The starting design is a 70-residue helical minibinder directed at an ABM domain-containing protein from Actinomycetota; the target sequence may represent a single domain of that protein.

Target: MFIQVVQGRVSDEEGLRRCMDRWAEELQPGATGFLGSTRGMSDDGTFIVVARFESEEAARRNSERPEQGAWWAETERCFEGPVSFMDCPEVTEWLGGGSDDAGFVQIMEGHTSDAARMREVLTQAGDQVHQLRPEIVGGTLATDDGGGYVETVYFTSEAEARAHEKIEIPDDLRSLFEEEGRLMGEVSYFDLHEPMLVTARRN

Starting design: MFFIILSFALFVNNPEAREEFREYFRERYGDPSDEDIRDFFFDPEVAGDPEFQEFFYSLRRRLRRERRER

Structure prediction before any mutation:
């Protein structure tokens, strides 16, 4: 699996929604190897797309389509300032990855000195975290070649995510959380209160 | 639960945030050591406190805004 993260500050939110709807209707059918996306607006006006592909080659073929380029040229105008692209060839899924039934998504971005250990901690903690916090229904950790990471966590709702902090944390899970926190470094973090979730249909 | 990881990560990795957390806890829990403050992040009564959650979200928003302006 390959993840591309696209994000930027939005100046034309309505126009962006129209462009995203057009991509889904007109371009998605030809996006061979596209698995789906998680998209949304954060409180500071940043729009984030976590696009999932079967492989880096599938993502590259999609980006090379002339119609994809034409679509992007129009869509780019909805953003104020630069749009960043982050290509993540290493993806670790937690609880089967993303969920189209999520009502809230939290995205965390940063740089780590040990991406392999960060993936191990996530894998070790995942089932226990779900047992303690059933509102956490899945997630992904995507890393690039330079230690950049994007972690996406899927929740049933924001209200449940905040309400369940009163559960006692087992000592071994606490140790994993402390290690994860140190590995994450300075975290940029984005709440998608109304996430737009797509799983690609098989035709 | 990810609020716990994120608040702890901010405490251990950002010196300016660390001072904000010390002031928050000093006002409410006497004069706790940094070791005591680390324990607070994993205490369900503290992590689940709406006042603490609001403090964390407000701090994060301010620091994110300041980083963007730099």
């Amino acid at each position: 699996m390959f993840i591309q993260v696209v994000q930027g500050r939005v100046s034309d939110e309505e126009g962006l929604r129209r462009c995203m709807d057009r991509w889904a209707e007109e371009l998605q059918p030809g996006a061979t190897g596209f698995l789906g996306s998680t998209r949304g607006m954060s409180d500071d006006g940043t729009f984030i797309v976590v696009a999932r592909f079967e492989s880096e080659e599938a993502a590259r073929r999609n980006s090379e389509r002339p119609e994809q380029g034409a679509w992007w040229a129009e869509t780019e105008r909805c953003f104020e300032g630069p749009v960043s692209f982050m290509d993540c060839p290493e993806v670790t899924e937690w609880l089967g990855g993303g969920s189209d039934d999520a009502g809230f998504v939290q995205i965390m971005e940063g740089h780590t000195s040990d991406a392999a250990r960060m993936r191990e901690v996530l894998t070790q903690a995942g089932d226990q975290v779900h047992q303690l916090r059933p509102e956490i229904v899945g997630g992904t950790l995507a890393t690039d070649d330079g230690g950049g990471y994007v972690e996406t966590v899927y929740f049933t709702s924001e209200a449940e995510a905040r309400a369940h902090e009163k559960i006692e944390i087992p000592d071994d899970l606490r140790s994993l959380f402390e290690e994860e926190g140190r590995l994450m470094g300075e975290v940029s973090y984005f709440d998608l209160h109304e996430p737009m979730l797509v799983t690609a249909r098989r035709n | 639960m990810f609020f716990i990881i994120l608040s702890f990560a901010l405490f251990v990795n950002n010196p300016e945030a660390r001072e904000e957390f010390r002031e928050y806890f000093r006002e409410r829990y006497g004069d706790p050591s940094d070791e005591d403050i680390r324990d607070f992040f994993f205490d369900p009564e503290v992590a689940g406190d709406p006042e603490f959650q609001e403090f964390f979200y407000s701090l994060r928003r301010r620091l994110r805004r300041e980083r963007r302006e730099r």

All structures and binding changes described here are computed from modelled interfaces, not measured.

The binder's Met1 and Phe2 lie among largely hydrophobic target residues, including Val129, Leu132, Ile136 and Phe177. Binder helix 1 runs along the target from Phe177 to Gly185, and helix 3 brings Asp39 and Phe42 against target Arg174. Pro44, in helix 4, meets the target loop at Lys166 and Ile167, while helix 5 presents arginines to target Asp44, Glu186 and Asp191. Each trial makes substitutions in the best design so far, called the template, and is compared with it.

## Trial 1: position 12

With glutamine in place of Val12, the binder's predicted grip on the target is looser than before. Val12, in helix 1, rests against target Arg182, whereas the variant cannot be placed reliably. A compact nonpolar group may suit the aliphatic stem of that arginine better than a flexible amide does. Valine stays.

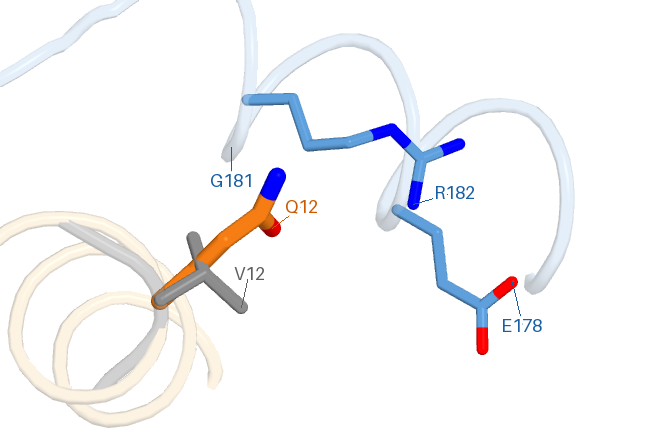
Glutamine in place of Val12, overlaid on the earlier pose near target Glu178, Gly181 and Arg182, with the old side chain gray, the new one orange and target residues blue. The close-ups each come from a single predicted structure, whose polar contacts are dashed; the text counts only contacts that most of the models share.

## Trial 2: position 53

With arginine in place of Gln53, computed binding comes out stronger than for the template. The helix 5 glutamine only grazes target Arg162 and Glu165; arginine lies against Glu165 and forms a salt bridge with it. This pairing plausibly outweighs losses elsewhere, including the bridge from binder Arg60 to target Asp191. The variant becomes the template.

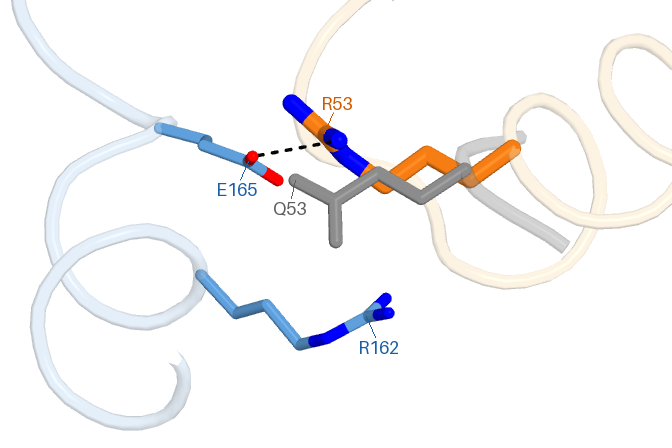
Arginine in place of Gln53, beside target Arg162 and Glu165.

## Trial 3: positions 8 and 53

For leucine in place of Phe8 and asparagine in place of Arg53, the prediction is a binder likely looser than the template. Leucine keeps the helix 1 contact with target Glu178 and adds Phe177, but asparagine gives up the salt bridge to target Glu165. That loss is a reasonable explanation, although the smaller side chain at position 8 may contribute. Neither is kept.

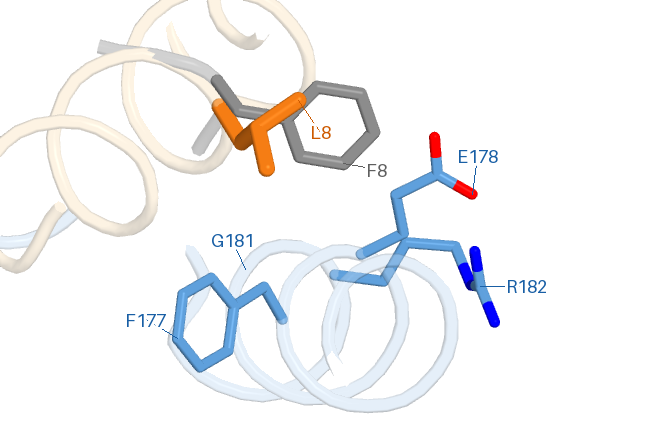
Leucine in place of Phe8, near target Phe177, Glu178, Gly181 and Arg182.

## Trial 4: positions 60 and 64

Histidine in place of Arg60 and glutamate in place of Arg64 are predicted to render the binder more potent at binding the target. Histidine preserves arginine's hydrogen bond to the target Val187 backbone and its packing against Tyr189. Position 64 exchanges a salt bridge to target Asp44 and a bond to the Tyr189 backbone for packing and a hydrogen bond at Ser188. Shorter side chains may seat helix 5 better along this target strand, but neither substitution is tested alone. Both enter the template.

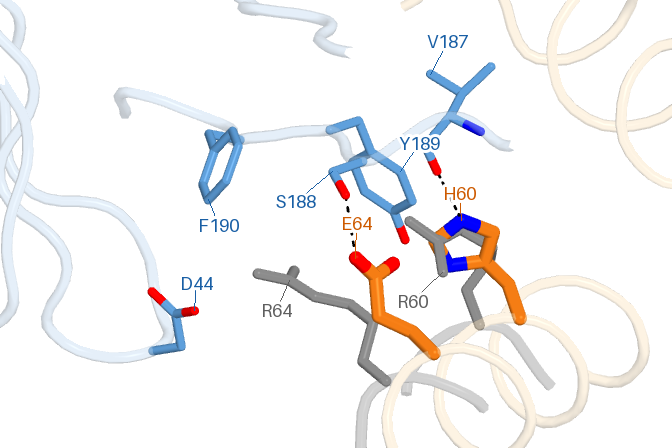
Histidine in place of Arg60 and glutamate in place of Arg64, with target Asp44, Val187, Ser188 and Tyr189.

## Trial 5: position 57

The variant with arginine in place of Tyr57 has a modelled grip no tighter or looser than before. The helix 5 tyrosine leans on target Tyr189, which arginine hardly reaches. Binder Phe56 now contacts that ring, perhaps compensating for the lost aromatic packing. The template retains tyrosine.

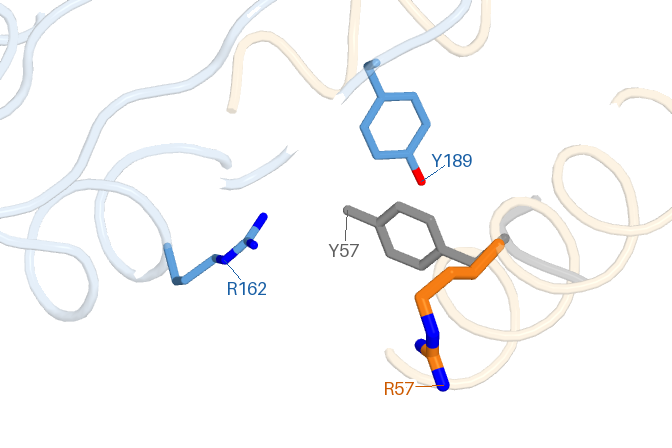
Arginine in place of Tyr57, near target Arg162 and Tyr189.

## Trial 6: positions 42 and 45

With histidine in place of Phe42 and threonine in place of Glu45, predicted binding comes out far weaker than for the template. Phe42 nestles against target Arg174, Phe177 and Glu178, and Glu45, in helix 4, forms a salt bridge with target Lys166. The variant has no dependable placement and is set aside. Lost hydrophobic packing, lost charge pairing or both could be responsible.

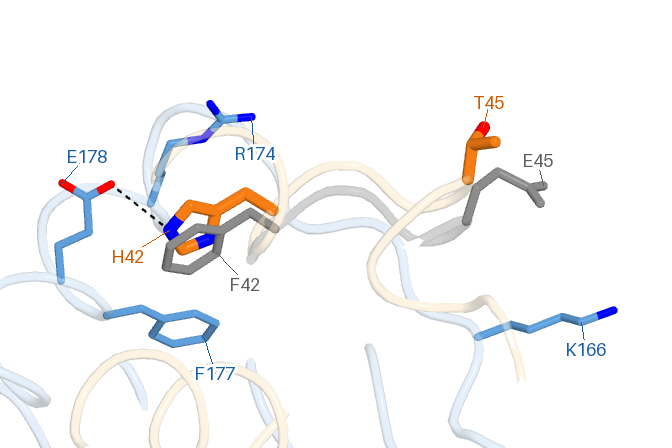
Histidine in place of Phe42 and threonine in place of Glu45, with target Lys166, Arg174, Phe177 and Glu178.

## Trial 7: position 42

For aspartate in place of Phe42, the computed outcome is a binder likely far looser than the template. Again the binding geometry is uncertain, and here position 42 alone suffices. Aspartate removes the ring that covers target Arg174, Phe177 and Glu178, and would bring negative charge toward that glutamate. This patch appears to need a large nonpolar partner, and Phe42 remains.

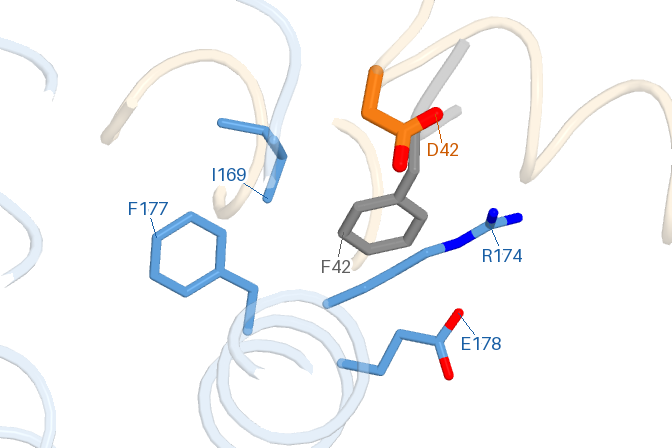
Aspartate in place of Phe42, near target Ile169, Arg174, Phe177 and Glu178.

## Trial 8: position 13

Glutamine in place of Asn13 is expected to make the binder less potent at binding the target. From helix 1, Asn13 hydrogen-bonds to the backbone of target Gly181 and Gly185. The variant sits differently, with glutamine bonding to the target Ile167 backbone instead. The same amide on a longer arm apparently fails to fit the original site, and it is not adopted.

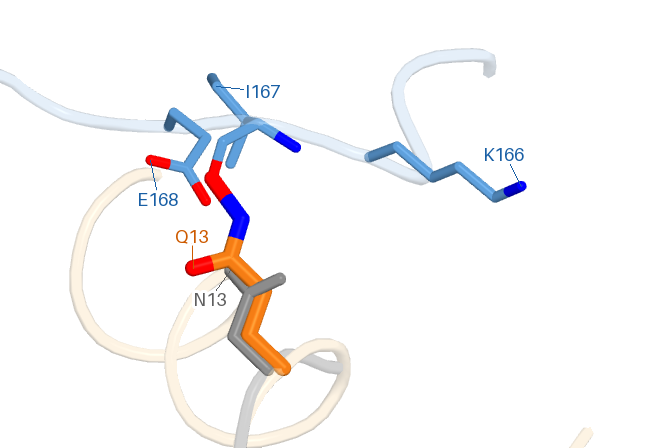
Glutamine in place of Asn13, near target Lys166, Ile167 and Glu168, with the earlier binder overlaid on the variant's pose.

## Trial 9: positions 3 and 5

With glutamate in place of Phe3 and histidine in place of Ile5, the predicted grip is looser than before. Phe3 has no stable contact in this template; glutamate forms a salt bridge with target Arg162 but also approaches the like-charged Glu165. Histidine keeps isoleucine's contact with target Phe177, bonds to its backbone and reaches Glu180 and Met184. Charge repulsion or burial of a polar ring may cost more than these new helix 1 contacts return. Both substitutions are dropped.

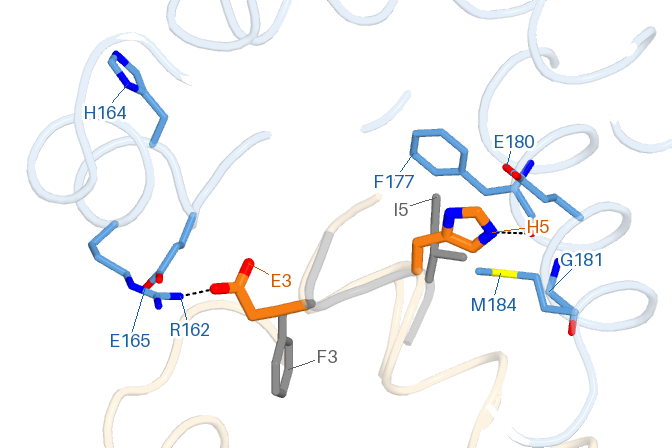
Histidine in place of Ile5 and glutamate in place of Phe3, with target Arg162, Glu165, Phe177, Glu180 and Met184.

## Trial 10: positions 3 and 9

With alanine in place of Phe3 and glycine in place of Ala9, modelled binding comes out much weaker than for the template. Position 3 lacks a persistent contact either way. Ala9 fits against target Gly181, whereas glycine only brushes Gly181 and Gly185. Removing the methyl group could loosen this fit and destabilize helix 1, though the effect cannot be separated from that at position 3. The template is unchanged.

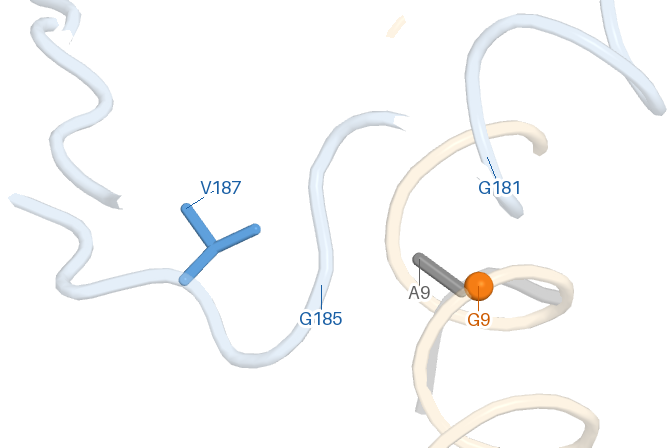
Glycine in place of Ala9, near target Gly181, Gly185 and Val187.

## Trial 11: position 13

For glutamate in place of Asn13, the prediction is a binder likely much looser than the template. No trustworthy placement emerges. Asparagine can donate hydrogen bonds to backbone carbonyls, as it presumably does at target Gly181 and Gly185, and a carboxylate cannot. Together with the glutamine result, this suggests that both length and donor chemistry matter. Asn13 stays.

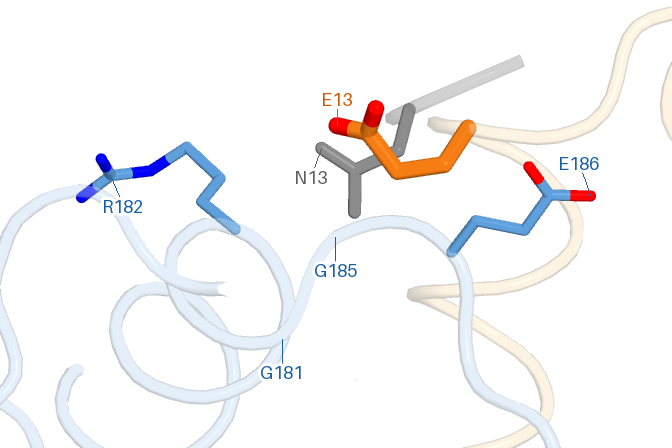
Glutamate in place of Asn13, near target Gly181, Arg182, Gly185 and Glu186.

## Trial 12: position 67

Leucine in place of Arg67 lowers the predicted binding potency. The helix 5 arginine lies along target Glu186 and forms a salt bridge with it, while leucine makes only marginal contact. A shorter, uncharged side chain seems a poor partner for this acidic loop residue, and arginine is retained.

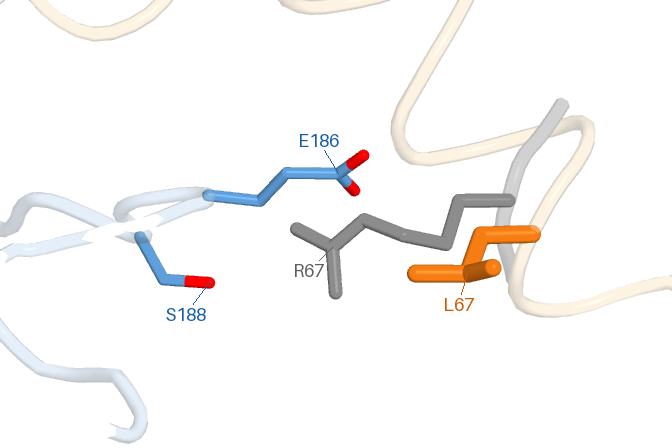
Leucine in place of Arg67, beside target Glu186 and Ser188.

## Trial 13: position 4

The variant with glutamate in place of Ile4 has a tighter computed grip than before. The helix 1 isoleucine has no stable contact in the template, and glutamate only skims target Ile167 and Ile169, so local contacts explain little. Binder Met1, however, gains packing on target Met108 and bonds through its own backbone to Gln106 and Arg133, while binder Phe2 and Leu6 lose some packing. The benefit may come from a reseated N-terminus. Glu4 is carried forward.

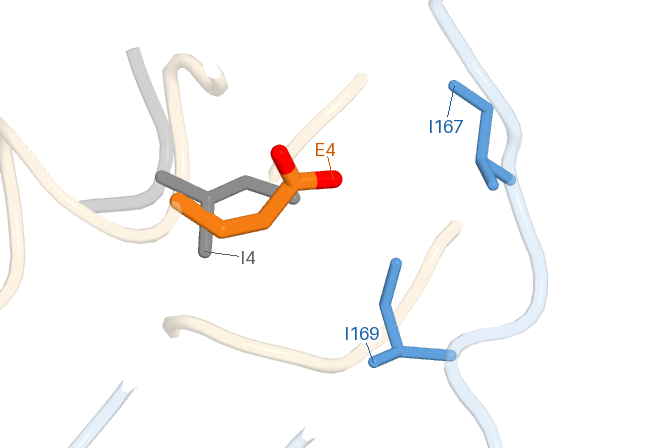
Glutamate in place of Ile4, near target Ile167 and Ile169.

## Trial 14: position 33

With threonine in place of Ser33, predicted binding comes out about equal to that of the template. Neither residue engages the target steadily from this binder loop, consistent with a conservative change away from the interface. Serine remains.

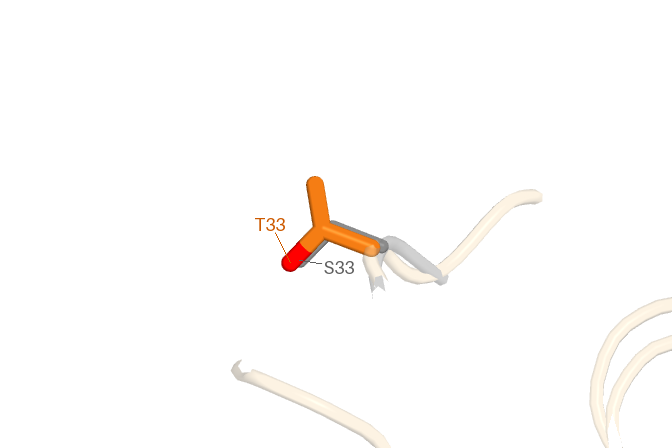
Threonine in place of Ser33, with no target residue near enough to be drawn.

## Trial 15: positions 1 and 3

For tyrosine in place of Met1 and tryptophan in place of Phe3, the modelled outcome is a binder likely looser than the template. Tyrosine keeps the backbone bonds and the contact with target Met108, loses Met184, reaches Trp94 and Val153, and hydrogen-bonds to Glu151 and Glu180. Position 3 stays peripheral, and binder Asn14 loses its hydrogen bond to target Glu186. The added bulk may disturb the fit further along the chain, but the cause is unresolved. Neither substitution is kept.

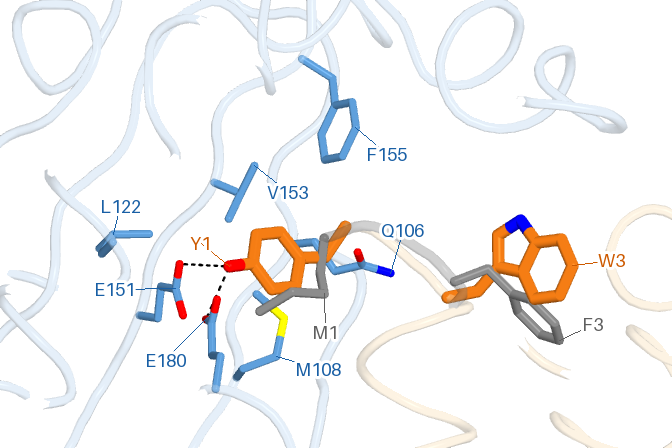
Tyrosine in place of Met1 and tryptophan in place of Phe3, with target Gln106, Met108, Glu151, Val153 and Glu180.

## Trial 16: position 8

Lysine in place of Phe8 is predicted to render the binder far less potent at binding the target. Phe8 lies across target Glu178 and Arg182. The variant adopts another pose, in which lysine touches target Glu165 and bonds to the backbone of Arg162 and His164. A broad nonpolar ring probably helps hold helix 1 against the target helix. The template keeps Phe8.

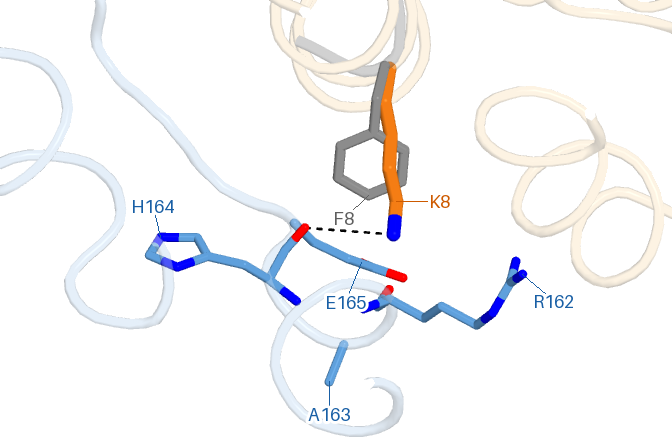
Lysine in place of Phe8, near target Arg162, His164 and Glu165, with the earlier binder overlaid on the variant's pose.

## Trial 17: position 44

With tyrosine in place of Pro44, the expected grip is far looser than before. Proline fits against target Lys166, Ile167 and Glu168, and tyrosine loses the Ile167 contact. Binder Met1 also releases target Arg133 and Met184, and binder Phe2 leaves target Leu132. Replacing a compact, rigid residue in helix 4 may therefore shift the wider interface. Proline stays.

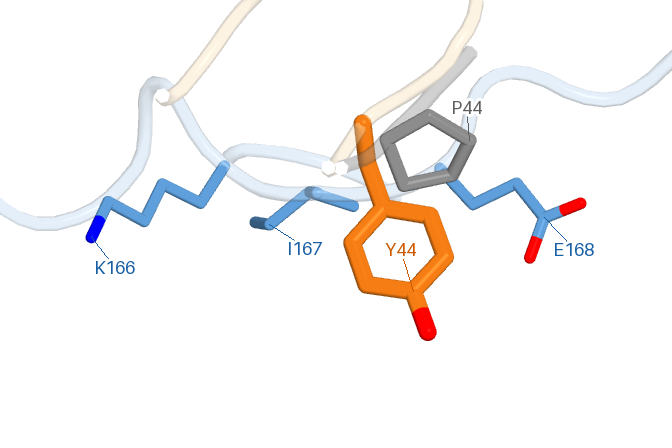
Tyrosine in place of Pro44, beside target Lys166, Ile167 and Glu168.

## Trial 18: position 2

With aspartate in place of Phe2, computed binding comes out roughly level with the template. Phe2, in the N-terminal loop, sits among target Val129, Leu132, Arg133, Ile136, Ile169 and Phe177. Aspartate keeps only the Phe177 packing, but both it and binder Glu4 form salt bridges with target Arg133. Charge pairing may offset the lost hydrophobic contact. The template is unchanged.

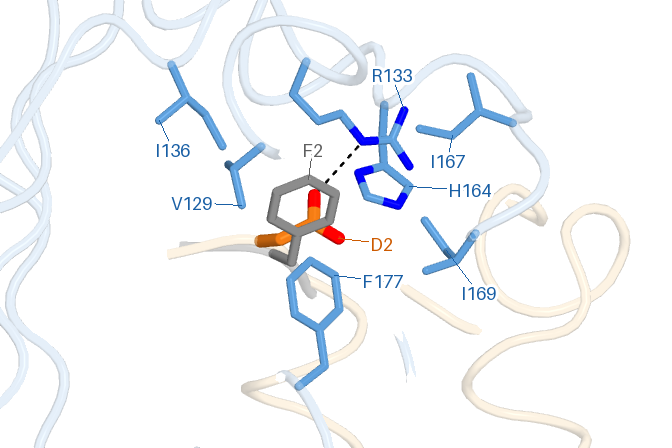
Aspartate in place of Phe2, among target Val129, Arg133, Ile136, Ile169 and Phe177.

## The resulting design and the target's preferences

The best design is the template from trial 13, with glutamate in place of Ile4, arginine in place of Gln53, histidine in place of Arg60 and glutamate in place of Arg64. Its interface is modelled with confidence, and it is predicted to bind far better than the starting design.

Final design: MFFEILSFALFVNNPEAREEFREYFRERYGDPSDEDIRDFFFDPEVAGDPEFREFFYSLHRRLERERRER

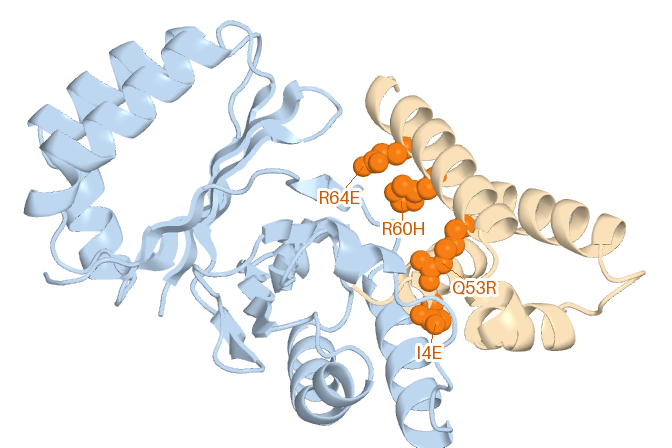
The whole final complex, with the target pale blue, the binder pale orange and the side chains that differ from the start as orange spheres.

The predictions favor nonpolar cover for the target helix from Arg174 to Arg182, supplied by binder Phe8, Phe42 and Val12, and probably Ile5 and Ala9. They also favor asparagine at position 13 for the backbone of target Gly181 and Gly185, proline at 44 against the target's Lys166 loop, and arginine at 67 opposite target Glu186.

Binder His60 and Glu64 are favored as a pair along the target's Ser188 strand, and glutamate is preferred to isoleucine at position 4. Arginine helps at 53 when introduced, although its bridge to target Glu165 is not among the final contacts. Positions 2, 33 and 57 tolerate the substitutions tried.

The predictions argue against lysine at 8, polar replacements at 12 or 42, longer side chains at 13, a bulky ring at 44 and loss of the positive charge at 67. They favor preserving these close fits over simply adding contacts.